Scientist: The target is a MerR family transcriptional regulator from Pseudomonadota: MTTHIAEGVWLNTSDICSFDHLVEVSGLTRDDLSDLIEAGIIEPSNQDPGNYFFYTHCIVIARTARRLRDDFELDSHGLALTLKLLDRIDRLETELADAQARLGMSRHAGR

The starting antibody Fv, with heavy (HC) and light (LC) chains each numbered sequentially, is: VH: EVKLVESGGGLVKPGGSLKLSCTASGISLSDLLMSWVRQIPEKRLEWVASITKYGTQYYPDSVKGRFTISRDNVRNILYLQMSSLRSEDTALYYCARIRGPHYWGQGTLVTVSS VL: DIVMTQAAFSNPVTLGTSASISCRSTKSLRSIFAGNKLYWYLQKPGQSPQLLIYQGSVKDSGVPDRFSSSGSGTDFTLRISRVEAEDVGVYYCAQAVDDSYTFGGGTKLEIK

Here is the predicted structure of the unmutated complex.
């Protein structure tokens, strides 16, 4: 299992929504969402800077971010940093688990 | 239309310094992560610096301590201050946006040679 | 330290046939938020790099449907169906995990 906040990230991403719609349904501010884009947490589905669209899985990410913002009273910068750190922690834990598995397979048991 | 135009490249001796500029039009740099990427004549692309909206700077080990990225938000210019230059720093230097929508300049050539 | 590995050349292809270009990373590029932190670029002769694919599989706007990317984690493949003359150039993969970027060495696509 990956992380506790990644629930639903792997939803079908074929549908898109506009930036305005993402603001409306997530409850994040435009500054919040802009900082998530600049932090690489969410990425637009297109490369037009005046008219971003997003895959709908971004809605789940944005609502999770909203809960963290509200629970810890984070500003936009702190919110983006927190999510970056969570993503990095998940990646490091995966790397650690992979390294431990390689050490535990020295006798090829159970391969 | 977004345009990124680099300048300030040229010939410099090893150990020397050079400051590159990137003038942006059609986009404001003030709220964006911006980067410098260089291309060594052998086709290799190498990222060399990024600066965030909040001024946090990132560098690979190959240039850390020698290169400094900065930005003038009023004039909409991105800078790369390079010092202690080495022959392996010879490359075409691109000003680039590689977070969100991607934009690349045409590059400015830096040659480090005695 | 994430190393991105590509073969320097693809086999030359006949126009209208398919080509595949492989990219491998030394560490997983997965993100709990954004799929895979992998980008594909095309650099045509004399031009700046041009984005084709981001998040490991999402085509940039304006990229022809004949381009696609598959794979996850550490192994990725860019596929070009019905190769055209304008597809000639060097293809780079790049990783963007954390706040660093690493490019592969590039794979040159050649037409027979």
């Amino acid at each position: 299992m990956t992380t506790h906040i990644a629930e639903g990230v792997w939803l079908n991403t074929s549908d898109i929504c506009s930036f305005d719609h993402l603001v409306e349904v997530s409850g994040l501010t435009r500054d919040d969402l802009s900082d998530l884009i600049e932090a690489g947490i969410i990425e637009p589905s297109n490369q037009d800077p005046g008219n971003y669209f997003f895959y709908t899985h971004c809605i789940v990410i944005a609502r999770t971010a909203r809960r963290l913002r509200d629970d810890f009273e984070l500003d936009s910068h702190g919110l983006a940093l927190t999510l970056k750190l969570l993503d990095r922690i998940d990646r490091l834990e995966t790397e650690l688990a992979d390294a431990q598995a390689r050490l535990g397979m020295s006798r090829h048991a159970g391969r | 239309e977004v345009k990124l135009v680099e300048s300030g490249g040229g010939l410099v001796k090893p150990g020397g310094s050079l400051k590159l500029s990137c003038t942006a039009s059609g986009i404001s740099l003030s709220d964006l992560l911006m980067s410098w990427v260089r291309q060594i004549p052998e086709k290799r692309l190498e990222w060399v610096a990024s600066i965030t909206k909040y001024g946090t700077q990132y560098y690979p080990d190959s240039v850390k301590g020698r290169f400094t990225i900065s930005r003038d938000n009023v004039r909409n210019i991105l800078y790369l201050q390079m010092s202690s230059l080495r022959s392996e720093d010879t490359a075409l230097y691109y000003c680039a946006r590689i977070r969100g929508p991607h934009y690349w300049g045409q590059g400015t050539l830096v040659t480090v040679s005695s | 330290d994430i190393v991105m590995t590509q073969a320097a050349f693809s086999n030359p292809v006949t126009l209208g046939t398919s080509a595949s270009i492989s990219c491998r990373s030394t560490k997983s590029l997965r993100s709990i938020f954004a799929g895979n932190k992998l980008y594909w670029y095309l650099q045509k002769p004399g031009q700046s790099p041009q984005l084709l694919i981001y998040q490991g599989s999402v085509k940039d706007s304006g990229v022809p449907d004949r381009f696609s990317s598959s794979g996850s984690g550490t192994d990725f493949t860019l596929r070009i169906s019905r190769v055209e003359a304008e597809d000639v150039g060097v293809y780079y993969c790049a990783q963007a995990v954390d706040d660093s970027y690493t490019f592969g060495g590039g794979t040159k696509l050649e037409i027979k």

All structures and binding outcomes here are computed predictions, not measurements.

Does HC Leu32His leave predicted binding better or worse than the starting design's?

Colleague: Neither; predicted binding is about equal, so the start remains the incumbent. In CDR-H1, leucine only grazes target Glu38, whereas histidine lies against it and forms a hydrogen bond. HC Tyr103 loses contact with target Pro49, possibly offsetting that.

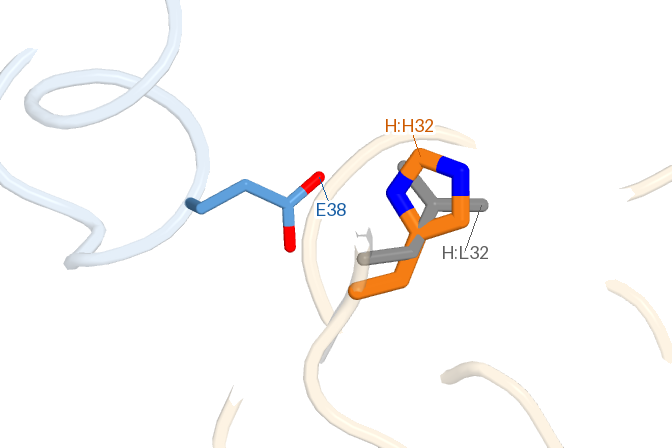
HC Leu32His beside target Glu38, with the old side chain gray, the new one orange and the target blue. Throughout, dashed lines are the polar contacts of just the one model drawn; only those that persist from model to model count as bonds in the text.

Scientist: HC Arg99Lys: keep or toss?

Colleague: Toss; modelled binding worsens. This CDR-H3 arginine hydrogen-bonds to the backbone of target Glu38 and Ala39 and rests against Glu38 and Gly40. Lysine merely contacts Ala39. The charge is unchanged, so arginine's broad, hydrogen-donating guanidinium group is probably what matters.

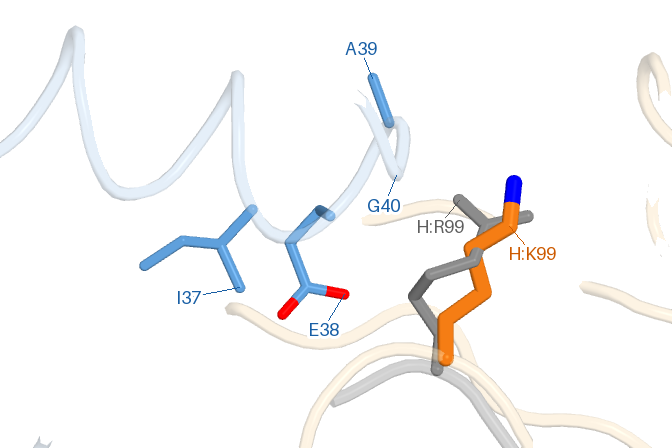
HC Arg99Lys with target Ile37, Glu38, Ala39 and Gly40.

Scientist: Is the LC Ser31Gly + Gly35Tyr + Ser61Leu variant a gain or a loss?

Colleague: A predicted wash, so the incumbent stays. In CDR-L1, Gly31 gives up serine's hydrogen bond to target Asp87, while Tyr35 reaches target His57 and Ile61. In CDR-L2, Leu61 retains contact with target Asn46 and adds a backbone hydrogen bond to Ser45. These effects may cancel.

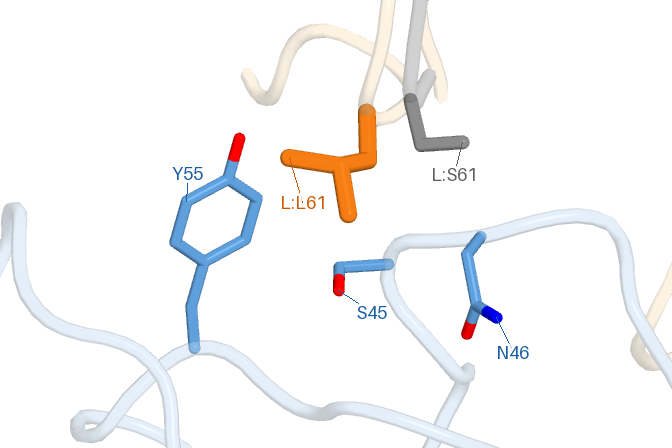
LC Ser61Leu near target Ser45, Asn46 and Tyr55, with the old binder overlaid on the new pose.

Scientist: If we make LC Ser31Thr, do we lose predicted affinity?

Colleague: No, we are predicted to gain it, and this becomes the incumbent. Serine's hydrogen bond to target Asp87 gives way to packing, so threonine's extra methyl may improve the fit. Elsewhere, LC Tyr54 meets target Gln47, while HC Pro101 and Tyr103 lose touch with target Tyr52 and Pro49, respectively.

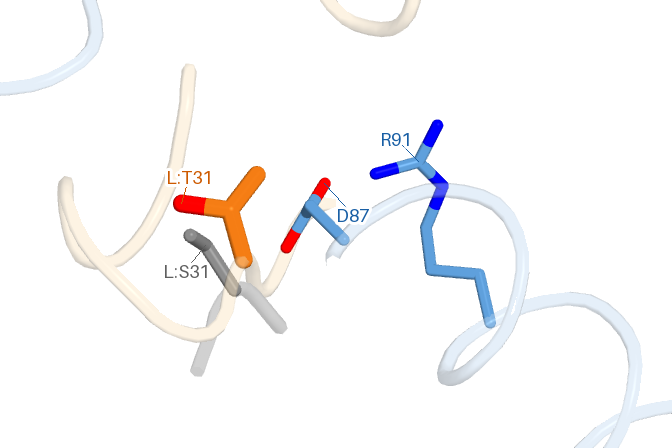
LC Ser31Thr with target Asp87 and Arg91.

Scientist: How would HC Gly100Ala change the interaction?

Colleague: It is expected to weaken it, so glycine stays. Glycine only brushes target Gln47; alanine contacts target Pro44 and makes a backbone hydrogen bond to Tyr52. However, neighbouring HC Arg99 loses its bond to the target's Ala39 backbone. CDR-H3 may need glycine's small size or flexibility here.

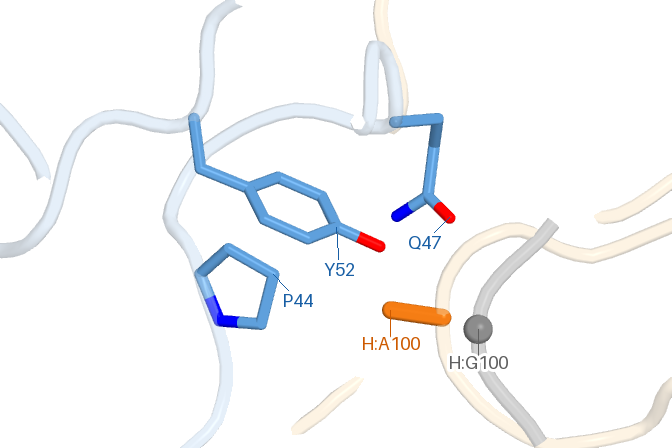
HC Gly100Ala with target Pro44, Gln47 and Tyr52.

Scientist: Would HC Tyr54Trp + HC Pro101Arg + LC Val97Thr count as affinity-maturing in the predictions?

Colleague: No, predicted affinity erodes sharply, and the incumbent stands. In CDR-H2, tryptophan covers target Asp35, Ser76, His77 and Ala80 but loses tyrosine's hydrogen bond to Asp35. HC Arg101 retains proline's packing and adds hydrogen bonds to target Gln47 and Tyr52. In CDR-L3, threonine largely gives up valine's contact with target Arg91. The contacts don't explain so large a drop, and no single mutation can be blamed.

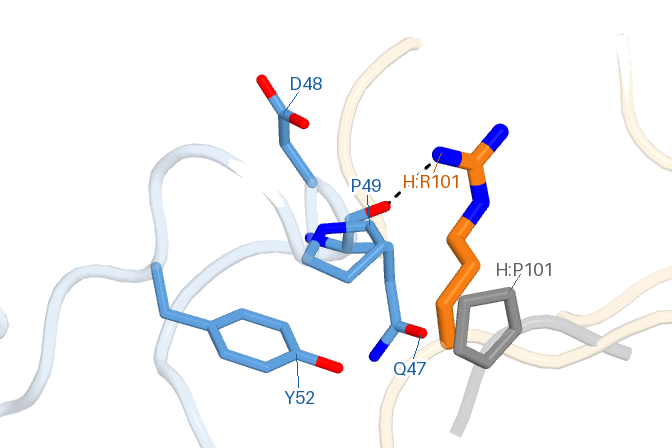
HC Pro101Arg with target Gln47, Asp48, Pro49 and Tyr52.

Scientist: Tell me whether LC Asp98Ala does better or worse than the incumbent.

Colleague: Worse in predicted binding, so it is dropped. This CDR-L3 aspartate forms salt bridges with Arg88 and Arg91 on a target helix, whereas alanine hardly reaches Arg91. Losing those interactions with nothing nearby to replace them is the likely cost.

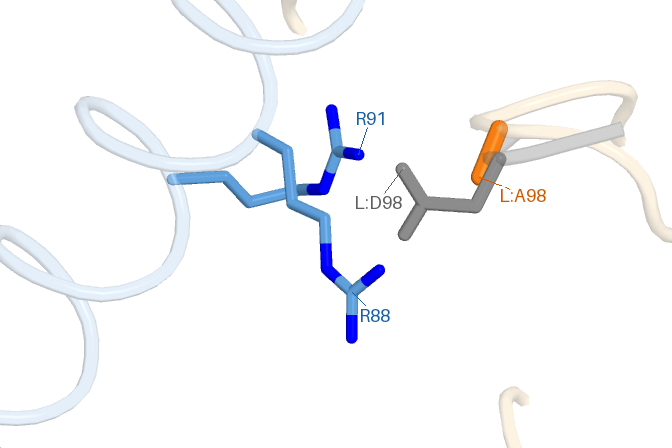
LC Asp98Ala with target Arg88 and Arg91.

Scientist: Keep or toss HC Pro101Gln?

Colleague: Keep; computed binding improves, making this the incumbent. Proline rests against Gln47 and Pro49 in a target loop. Glutamine hydrogen-bonds to that loop's backbone at Ser45, Asp48, Gly50 and Asn51, and lies against Asn46 and Tyr52. Its amide can both donate and accept hydrogen bonds, which plausibly suits exposed backbone and outweighs the bonds LC Tyr54 loses to the same loop.

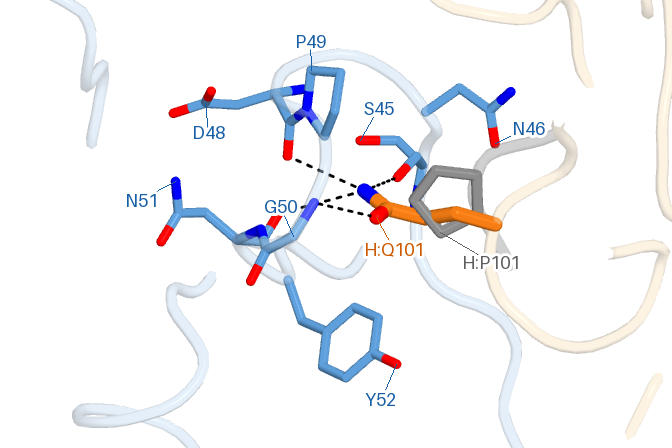
HC Pro101Gln with target Ser45, Asn46 and Asp48 through Tyr52, with the old binder overlaid on the new pose.

Scientist: In your view, is LC Phe33Ile a gain or a loss?

Colleague: A large predicted loss, so phenylalanine stays. Its ring sits against target Ile41, Ile61, Leu83 and Asp87, a mostly hydrophobic patch. The isoleucine variant cannot be placed reliably, so its contacts are unknown. Perhaps a smaller, branched side chain cannot fill the ring's space.

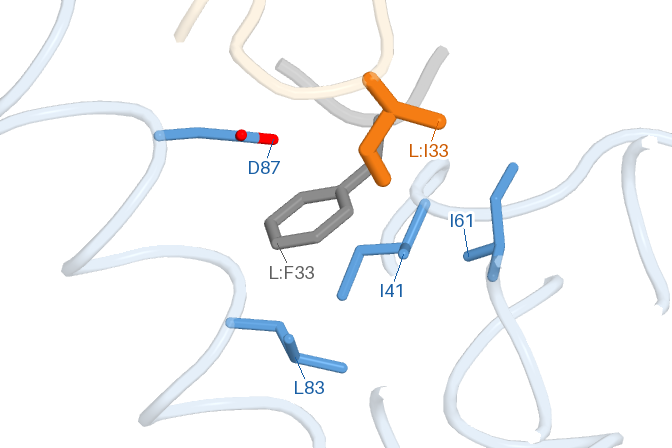
LC Phe33Ile with target Ile41, Ile61, Leu83 and Asp87.

Scientist: If we make LC Gly35Tyr alone, do we lose modelled affinity?

Colleague: No, modelled affinity holds about level, and the incumbent is unchanged. Glycine has no consistent contact; tyrosine hydrogen-bonds to the backbone of target Gly40 and Ile41 and leans on Ile61. LC Lys37 loses its salt bridge to target Glu43, which may cancel the benefit.

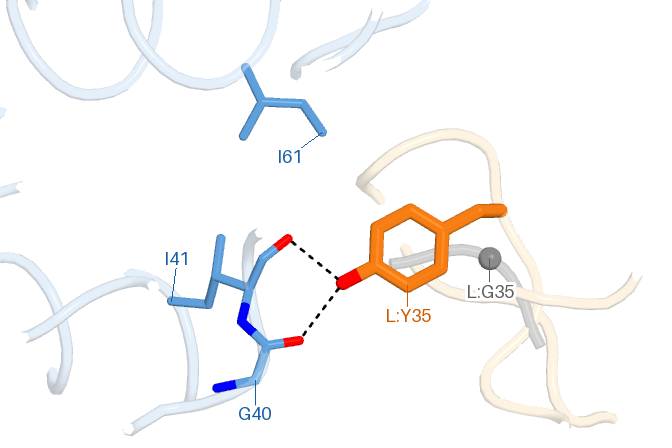
LC Gly35Tyr with target Gly40, Ile41 and Ile61.

Scientist: How would LC Gly35Tyr + Val58Leu + Asp60Leu change the interaction?

Colleague: It is predicted to strengthen it, and all three enter the incumbent. LC Tyr35 makes the contacts just described. In CDR-L2, Leu58 rests on target Tyr55 as valine does, while Leu60 trades aspartate's contact and hydrogen bond with target Asn46 for packing against Ser45 and Gln47. Since the tyrosine alone is neutral, the gain seems to need at least one leucine, possibly in combination with it.

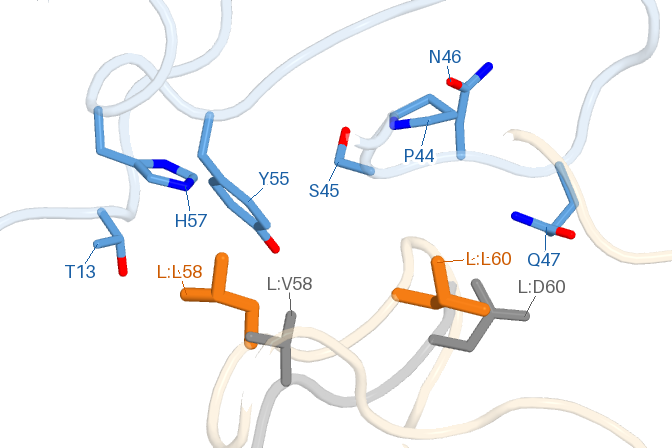
LC Asp60Leu and Val58Leu near target Ser45, Asn46, Gln47 and Tyr55.

Scientist: Would HC Gly100Lys + LC Lys27Tyr + LC Asp98Asn be expected to mature affinity?

Colleague: No, computed affinity falls steeply, and none is kept. HC Lys100 presses against target Ile37 and Pro44, which glycine only skims, while its neighbours HC Arg99 and Gln101 lose some contacts. LC Tyr27 still touches target Glu95 but lacks lysine's salt bridge, and LC Asn98 loses the bridge to target Arg91. Crowding in CDR-H3 and lost charge pairing could both contribute.

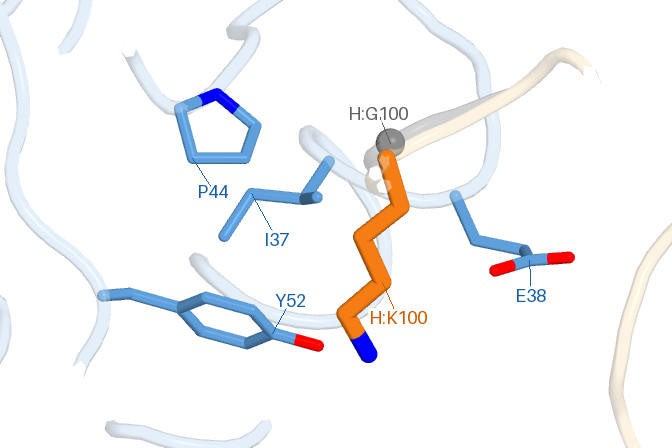
HC Gly100Lys with target Ile37, Glu38, Pro44 and Tyr52.

Scientist: Is LC Asp98Asn by itself better or worse than the incumbent?

Colleague: Neither; predicted binding is about equal, so aspartate stays. Asparagine scarcely contacts target Arg88 and Arg91, but LC Ser28 and Arg30 gain backbone hydrogen bonds to Arg91, perhaps replacing the salt bridge. The previous variant's drop therefore probably involves one or both of its other mutations.

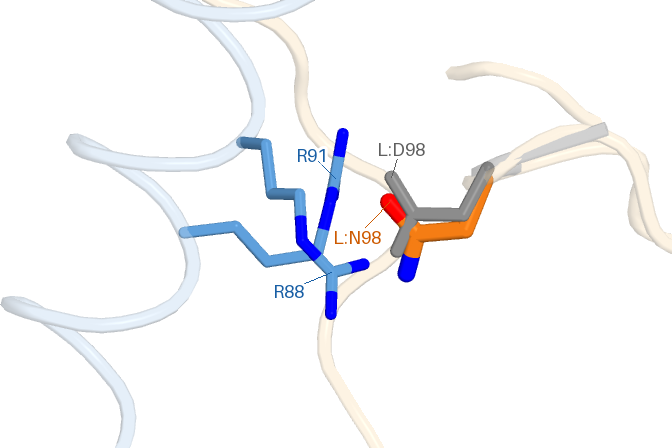
LC Asp98Asn with target Arg88 and Arg91.

Scientist: LC Asp98Tyr: keep or toss?

Colleague: Either; modelled binding is essentially unaffected, and the incumbent stands. Tyrosine lies against target Arg88 and Arg91 without a salt bridge, and the same backbone bonds to Arg91 appear. The charge seems dispensable when other contacts compensate. Alanine, in an earlier incumbent, brings no such replacements.

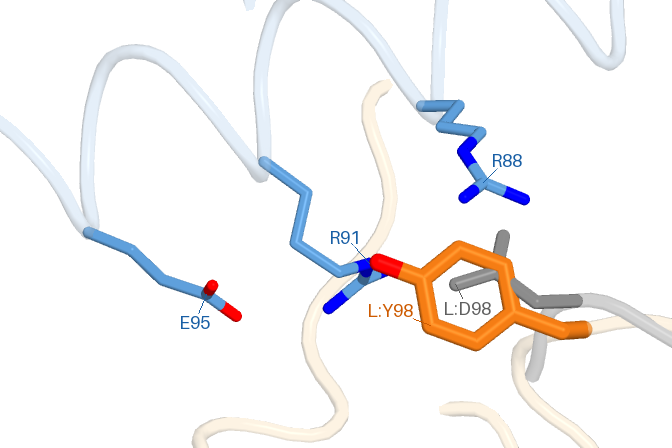
LC Asp98Tyr with target Arg88, Arg91 and Glu95.

Scientist: Is HC Asp31Glu a gain or a loss?

Colleague: Seemingly neither in the predictions, so it is not adopted. Both acids sit in CDR-H1 at the fringe of target Glu38, and the extra length adds no real contact. Elsewhere, LC Asp98 comes near the like-charged target Asp87, without evident cost.

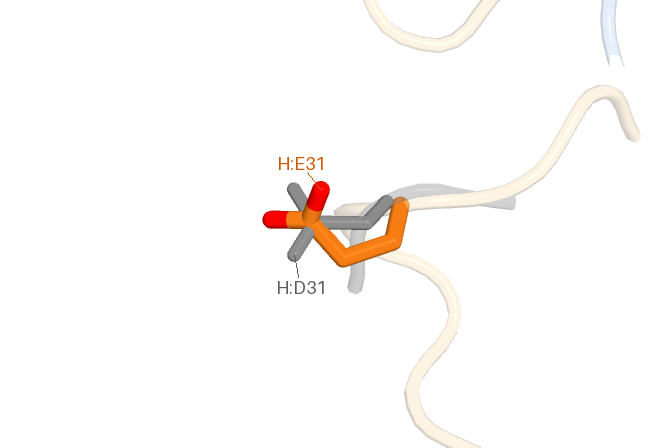
HC Asp31Glu, with no target residue close enough to draw.

Scientist: Which design is best overall?

Colleague: The one carrying HC Pro101Gln and LC Ser31Thr + Gly35Tyr + Val58Leu + Asp60Leu. It is predicted to bind far better than the start, with a confidently modelled interface: VH: EVKLVESGGGLVKPGGSLKLSCTASGISLSDLLMSWVRQIPEKRLEWVASITKYGTQYYPDSVKGRFTISRDNVRNILYLQMSSLRSEDTALYYCARIRGQHYWGQGTLVTVSS VL: DIVMTQAAFSNPVTLGTSASISCRSTKSLRTIFAYNKLYWYLQKPGQSPQLLIYQGSLKLSGVPDRFSSSGSGTDFTLRISRVEAEDVGVYYCAQAVDDSYTFGGGTKLEIK

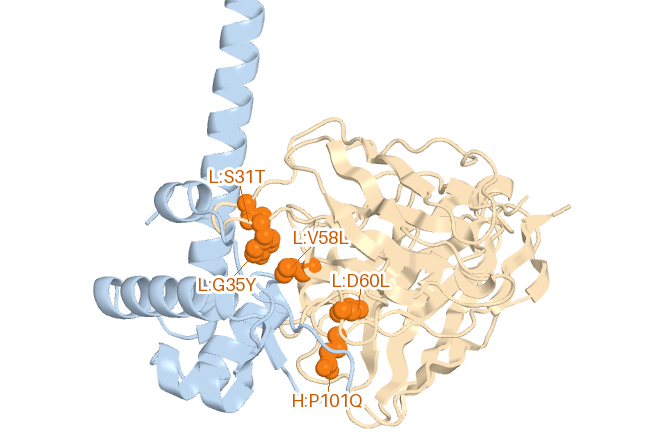
The final complex, with the target pale blue, the binder pale orange and side chains that differ from the start as orange spheres.

Scientist: What does this target want from a binder?

Colleague: The predictions favor an aromatic ring, LC Phe33, on the hydrophobic patch around target Ile41, Ile61 and Leu83. They also favor side chains that hydrogen-bond to target backbone: HC Arg99 at Glu38 and Ala39, and HC Gln101 along the loop around Asp48. LC Thr31 suits the helix at target Asp87, and LC Tyr35, Leu58 and Leu60 are favored as a set. LC position 98, facing the target's arginines, accepts aspartate, asparagine or tyrosine.

They disfavor isoleucine at LC 33, lysine at HC 99, alanine at LC 98 and even the small step from glycine to alanine at HC 100. Changes at HC 54, LC 27 and LC 97, and arginine at HC 101, fare badly in combinations, so their individual effects remain unknown. Extra contacts alone do not ensure better predicted binding, so weigh each against what the rest of the interface gives up.